Interviewer: The target is a universal stress protein from Bacilli, and the binder is a nanobody.

Target sequence: MSCQYEKILVAIDGSAESELAFEKAVNVAKRNDAALLLTHVIDTRALQSVATFDASVYEKLEREAHDVLNELEEKARAAGLEKVTQIVEFGNPKSLLAIDIPDREGADLIMLGATGLNAFERLLVGSSSEYILRNAKIDILVVRDKEKIL

Starting nanobody: QVQLQESGGGLVQAGGSLRLSCTTSGFTSRIYRMSWFRQAPGEEREFVGAIYVSIGIAYYADSVKGRFTISRDNAKNTFYLQMNSLKTEDTAVYYCAARLSSVTGHGYGEKGLYWGQGTQVTVSS

Predicted structure:
């Protein structure tokens, strides 16, 4: 009973910030002897205008998501982390990442990247990161890109 | 223990309908996608269709599109394959296969699928 966190969800969206969040999440998971949930939500809200084509679009997006998570899992295992799990979901990233997936999987920490940090980008609210900060019921760690801070 | 059990197979005349059930039990992780496959004697296993559980979107092989429908009953942990306008070439053993939302390693493809035992569907002319 020595570790503070047992199951860490890291949100992966392909951005540089989410890659930094991944790198830190591996280290936090190792220090806590915690499981790491590599989580990607395929945003179906953006697909509604094109979702009239064919459900095969969803299969292609699923395959691409798993390819990215496979690469990250390999990196995490190469760094010495043994308890690594991939999660892919379709839906609204905001509610899924803030509440549904953490509750269902029993996560006790959410790790995510910040968007670009200038004040203008924060005023353009709509990112999943801000929604998660406002609505999650468990601890959150936001990872920032140090290279964008002067 | 994780189990998938198909049922509802049987003998039906061409042009008829049949509904298969896939009952799930023992899953500790959420089922992300449920697929149906079939295999006729001497042939390779053929994809029939799948449903993405969280968004309720299904897709089908061209050979069954418009005739088969996949659905789910959350209260009973059961998935259905409704087969209409059946043809003799639909004769096969039908399997359901589940993919969990939480996987390790290569989570796409055959690795990570949980298979049922199959149910026979025979379509007579």
């Amino acid at each position: 009973m020595s570790c503070q966190y047992e199951k860490i969800l890291v949100a992966i969206d392909g951005s540089a910030e989410s890659e930094l969040a991944f790198e830190k999440a591996v280290n936090v998971a190792k220090r806590n002897d915690a499981a790491l949930l590599l989580t990607h939500v395929i945003d179906t809200r953006a697909l509604q205008s094109v979702a009239t084509f064919d459900a095969s679009v969803y299969e292609k997006l699923e395959r691409e998501a798993h390819d990215v998570l496979n690469e990250l899992e390999e990196k995490a295992r190469a760094a010495g982390l043994e308890k690594v799990t991939q999660i892919v979901e379709f839906g609204n990233p905001k509610s899924l990442l803030a509440i549904d997936i953490p509750d269902r999987e029993g996560a006790d920490l959410i790790m995510l990247g910040a968007t670009g940090l200038n004040a203008f980008e924060r005023l353009l609210v709509g990112s999943s990161s801000e929604y998660i900060l406002r609505n999650a019921k468990i601890d959150i760690l936001v990872v920032r890109d140090k290279e964008k801070i002067l | 223990q994780v189990q998938l059990q198909e049922s509802g197979g049987g003998l039906v005349q061409a042009g008829g309908s049949l509904r298969l059930s896939c009952t799930t039990s023992g899953f500790t992780s959420r089922i992300y996608r449920m697929s149906w496959f079939r295999q006729a004697p001497g042939e390779e296993r053929e994809f029939v269709g799948a449903i993405y559980v969280s968004i309720g979107i299904a897709y089908y092989a061209d050979s069954v599109k418009g005739r088969f429908t996949i659905s789910r009953d959350n209260a009973k942990n059961t998935f259905y394959l409704q087969m209409n306008s059946l043809k003799t070439e639909d004769t096969a053993v039908y399997y359901c296969a589940a993919r969990l939302s939480s996987v390790t390693g290569h989570g796409y493809g055959e690795k990570g699928l949980y298979w049922g035992q199959g149910t026979q569907v025979t379509v007579s002319s």

Where do they meet?

Designer: The modelled site spans a helical face, including target Y58, E62 and H66, and a neighbouring strand, target V84 to F90. Every structure and every verdict on binding here is computed, not measured. Numbering is sequential along each chain, not by an antibody scheme.

Interviewer: In the binder, CDR2's I57 rests against target Y58, while CDR3's S101 only grazes the strand. Would I57V/S101K strengthen the grip?

Designer: Yes, predicted binding strengthens, making this the running best. V57 still meets target Y58, and K101 lies against target R104 despite their like charges. Binder R30 and R99 gain salt bridges to target E105 and E62 respectively, while some other contacts fade. Those bridges may explain the gain, but neither replacement can be credited alone.

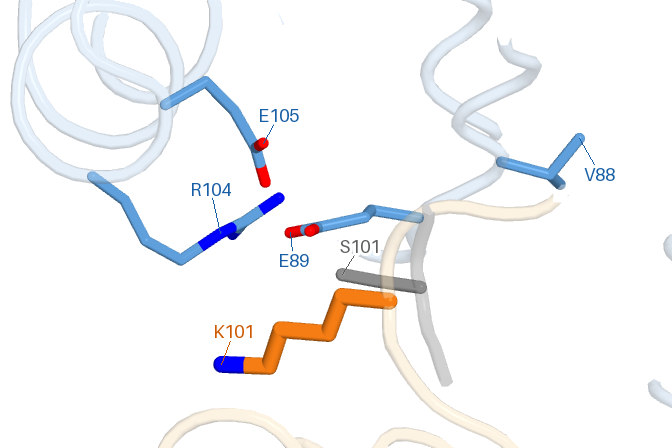
S101K, with the old side chain gray and the new orange, beside target V88, E89, R104 and E105 in blue. Dashes in these pictures mark polar contacts in a single prediction; the text counts only contacts that most of the models share.

Interviewer: CDR1's R33 forms a salt bridge with target E62, and the backbone of CDR3's G105 hydrogen-bonds to target E73. Is R33L/G105T enhancing, neutral or detrimental?

Designer: Strongly detrimental in the prediction, with no reliable placement of the binder. Leucine cannot form that bridge, and threonine may restrict a backbone shape that glycine allows.

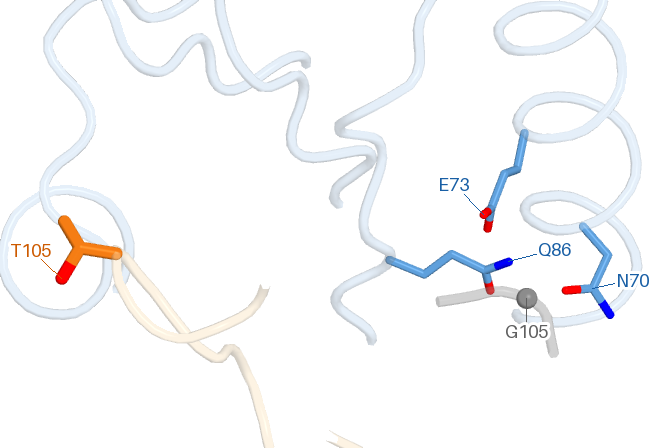
G105T laid onto the earlier pose, near target N70, E73 and Q86.

Interviewer: CDR2's I55 nestles against target Y58 and F90, and CDR3's Y108 against target R63 and H66. Does I55D/Y108W bind less well than the running best?

Designer: Yes, it is predicted to bind far less well, and its pose is uncertain. Putting a charge against aromatic rings is probably costly, though the bulkier tryptophan may contribute.

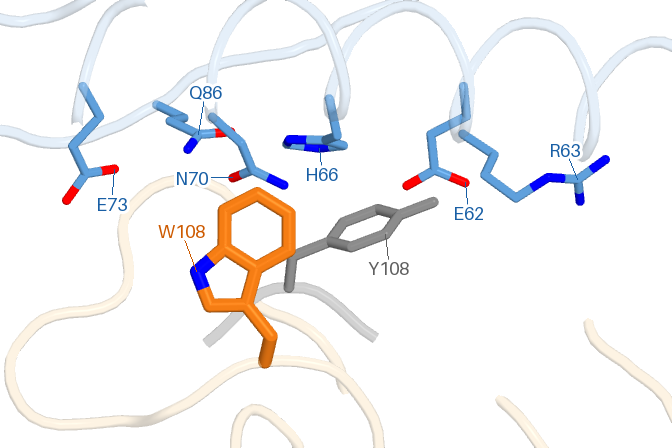
Y108W overlaid on the earlier pose, with target E62, R63 and H66.

Interviewer: Besides I55 on that aromatic patch, binder R99 contacts target E62 and H66, and binder K101 touches target R104. Does I55W/R99S/K101W make a weaker binder?

Designer: Yes, much weaker by the prediction, with no dependable pose. Serine gives up the bridge to target E62, and the tryptophans may be too large to fit.

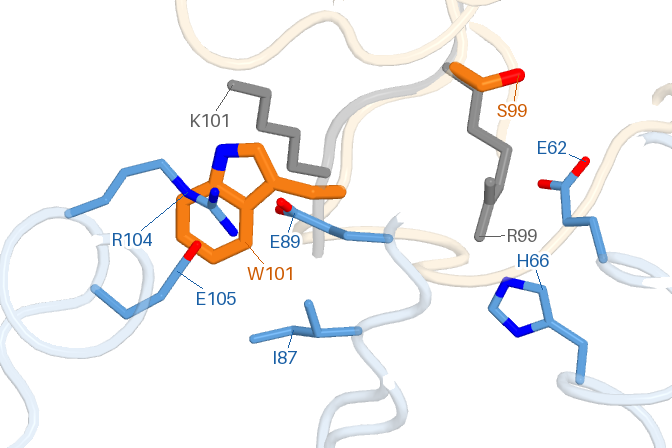
K101W and R99S laid onto the earlier pose, near target E62, H66, E89 and R104.

Interviewer: CDR2's Y52 sits against target Y58 and F90 and hydrogen-bonds to E62. CDR3's V103 pairs backbone to backbone with target Q86. Is Y52L/V103A less sticky?

Designer: Yes, it is expected to be less sticky, and its contacts are unresolved. Leucine lacks tyrosine's ring and hydroxyl, while alanine may hold a strand-like shape less well.

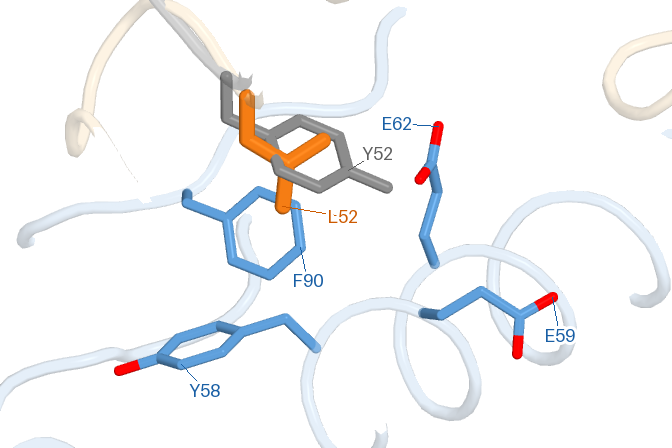
Y52L among target Y58, E59, E62 and F90.

Interviewer: CDR1's Y32 hydrogen-bonds to target E62 and leans on V88 and F90. Would Y32T/V103S/Y108W, which also changes the partners of target Q86 and H66, tighten the grip?

Designer: No, the computed grip is far weaker, with no trustworthy pose. Y108W has now appeared in two losing candidates, but never alone, so crowding there remains a guess.

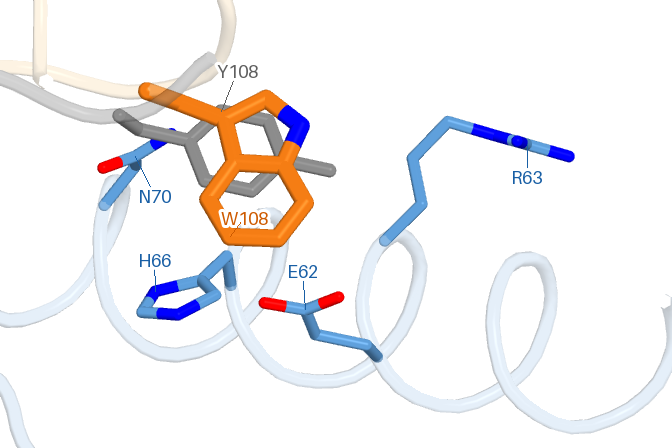
Y108W superimposed on the earlier pose, beside target R63, H66 and N70.

Interviewer: Y32W/S54Y enlarges that same tyrosine and a CDR2 serine that just brushes target F90. How would you classify it?

Designer: Detrimental to predicted affinity. The binder's position is unclear, though two larger rings might compete for room around target F90.

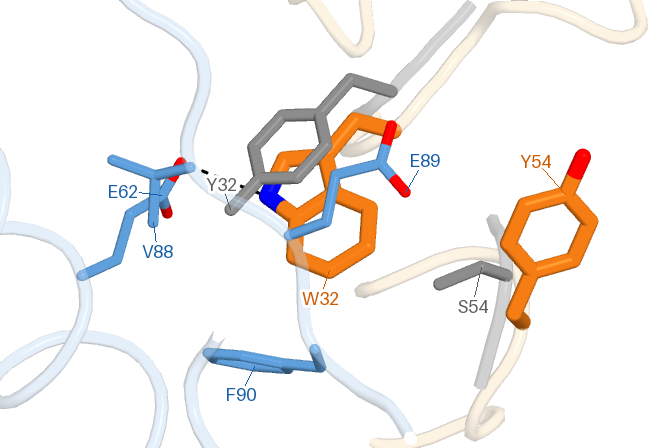
Y32W and S54Y with target E62, V88, E89 and F90.

Interviewer: Binder R33 bridges to target E62, and binder Y59, in CDR2, covers target A55 and E59. Does R33G/Y59R bind less well than the running best?

Designer: Yes, far less well as modelled, and no convincing pose emerges. Glycine removes the bridge, and arginine may be a poor substitute for a flat ring against the helix.

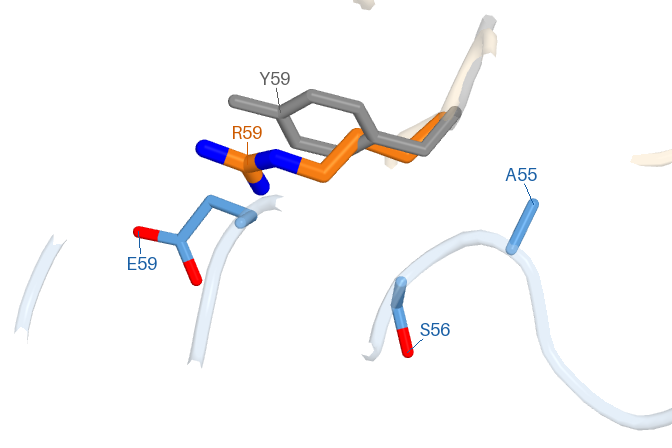
Y59R laid onto the earlier pose, by target A55, S56 and E59.

Interviewer: Y59N/S102A changes that ring again, along with a CDR3 serine touching target I87. Is this a weaker binder?

Designer: Yes, predicted to be much weaker, again without a settled pose. Asparagine probably covers less of the helix, though alanine's share cannot be separated.

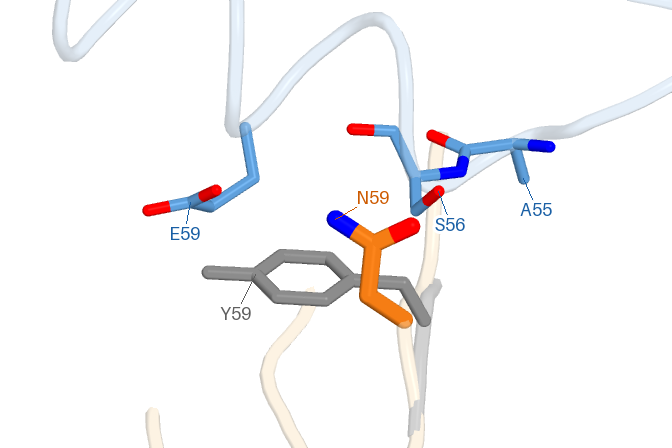
Y59N overlaid on the earlier pose, with target A55, S56 and E59.

Interviewer: With binder S102 against target I87 and binder V103 paired to target Q86, does S102E/V103I make the nanobody less sticky?

Designer: No, it is predicted to be far stickier and becomes the running best. E102 hydrogen-bonds to target T85 and lies along T85 and I87, despite the like charge of target E105 nearby. I103 keeps the backbone pairing and reaches target H66. Binder Y32 loses its hydrogen bond, but the longer side chains seem to more than compensate by covering extra surface.

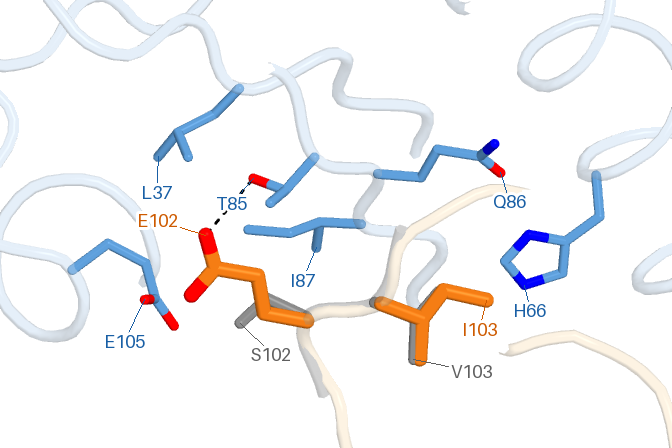
S102E and V103I beside target H66, T85, Q86, I87 and E105.

Interviewer: Binder Y32 now rests on target E62, V88 and F90, binder Y59 on target A55, S56 and E59, and binder Y108 on target R63 and H66. Would Y32W/Y59D/Y108F strengthen the grip?

Designer: No, the predicted grip weakens greatly. W32 and F108 both add contacts, and binder K101 gains a bridge to target E89. However, D59 covers less helix and brings a negative charge near target E59, while binder R33 switches its bridge from target E62 to E59. Repulsion and the lost ring plausibly outweigh the gains.

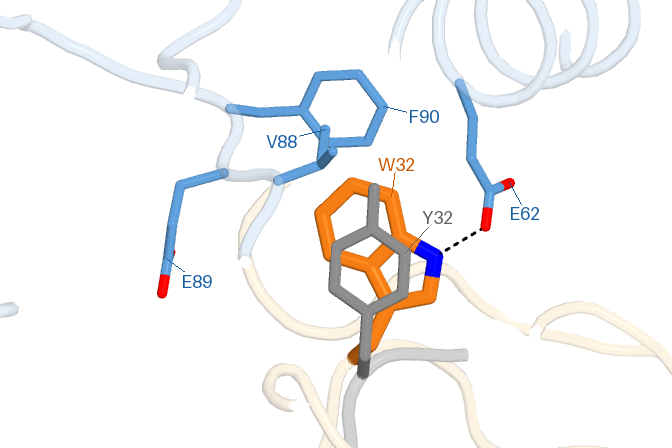
Y32W against target E62, V88, E89 and F90.

Interviewer: Binder R99 bridges to target E62, and binder I103 engages target H66 and Q86. Is R99K/I103D enhancing, neutral or detrimental?

Designer: Detrimental, as computed. Neither new residue keeps a lasting contact, and binder G105 takes over the pairing with target Q86. That suggests the loop slips along the strand.

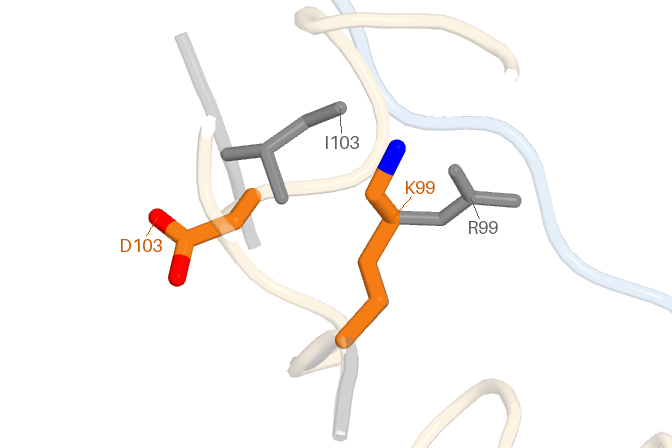
I103D and R99K, with the old binder laid onto the new pose and no target residue close enough to draw.

Interviewer: Binder Y32 and Y52 both meet target E62 and F90, and binder G105 bonds to target E73. Does Y32V/Y52F/G105L bind less well than the running best?

Designer: Yes, predicted binding is far poorer, and the pose is undetermined. Phenylalanine cannot make tyrosine's hydrogen bond to target E62, and leucine may not fit where glycine does.

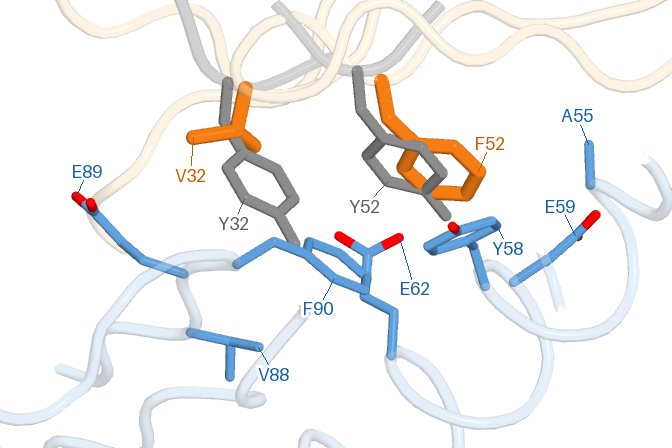
Y52F and Y32V near target Y58, E62, V88 and F90.

Interviewer: Binder Y52 hydrogen-bonds to target E62, binder E102 does so to target T85, and CDR3's G109 has no stable contact. Does Y52F/E102T/G109D make a weaker binder?

Designer: Yes, a much weaker one in the prediction. F52 stays against target Y58, E59 and F90 but loses E62. T102 trades target T85 and I87 for a hydrogen bond to E105, and D109 remains unengaged. The missing hydroxyl and reduced strand contact are both plausible causes.

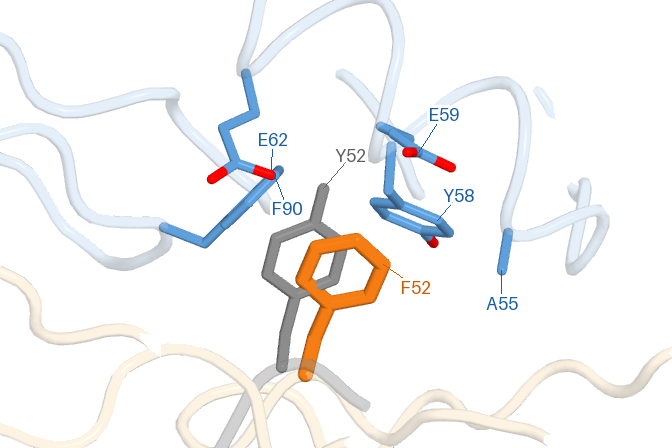
Y52F surrounded by target A55, Y58, E59, E62 and F90.

Interviewer: In CDR1, Y32 lies against target E62, V88 and F90, R33 bridges to target E62, and M34 makes no consistent contact. Is Y32N/R33K/M34I less sticky?

Designer: No, it is modelled as stickier and becomes the running best. N32 hydrogen-bonds to target E62, K33 only skims target E59 and E62, and I34 has no lasting contact. With ring contacts and a salt bridge gone, the contacts do not explain the gain.

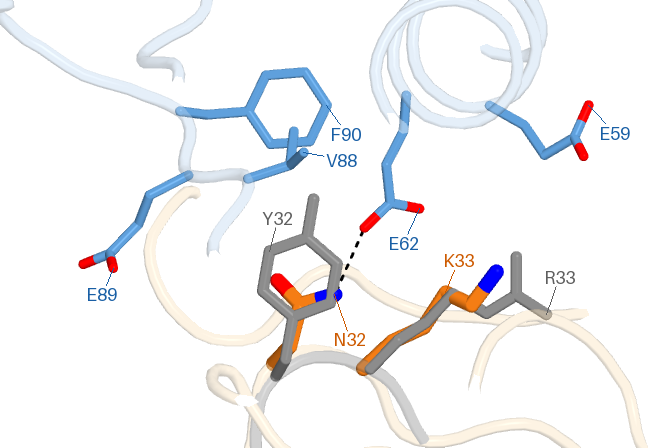
Y32N and R33K with target E59, E62, V88 and F90.

Interviewer: Which candidate is best overall?

Designer: The one carrying Y32N/R33K/M34I/I57V/S101K/S102E/V103I. It is predicted to bind far better than the start, with a confidently modelled interface.

Final sequence: QVQLQESGGGLVQAGGSLRLSCTTSGFTSRINKISWFRQAPGEEREFVGAIYVSIGVAYYADSVKGRFTISRDNAKNTFYLQMNSLKTEDTAVYYCAARLKEITGHGYGEKGLYWGQGTQVTVSS

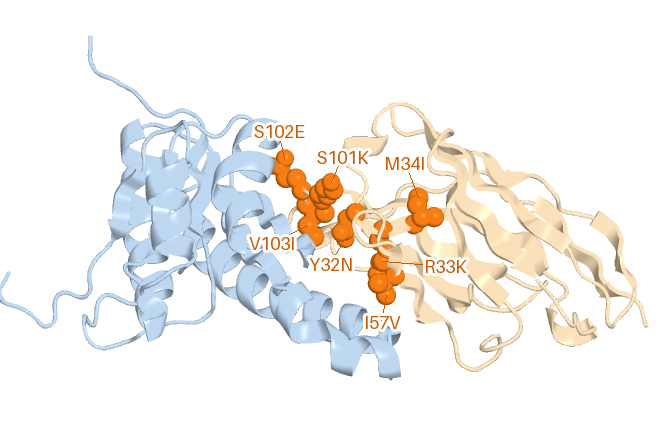
The whole final complex, with the target pale blue, the binder pale orange and side chains that differ from the start as orange spheres.

Interviewer: What does this target want from a binder?

Designer: Every replacement comes in a group, so single-position lessons are inferences. The predictions favor hydrophobic cover for the target's Y58 and F90 patch, from binder Y52, I55 and V57, with binder tyrosines Y59 and Y108 along the helical face. Target E62 suits hydrogen-bond donors and positive charge, supplied by binder N32, Y52 and R99, while binder R30 pairs with target E105.

Along the strand, they favor a long polar side chain at binder 102, a branched hydrophobic one at 103 with its backbone paired to target Q86, and glycine kept at 105. They lean against aspartate at binder 55, 59 or 103, tryptophan at 32 or 108, and giving up the tyrosine at 52 or 59.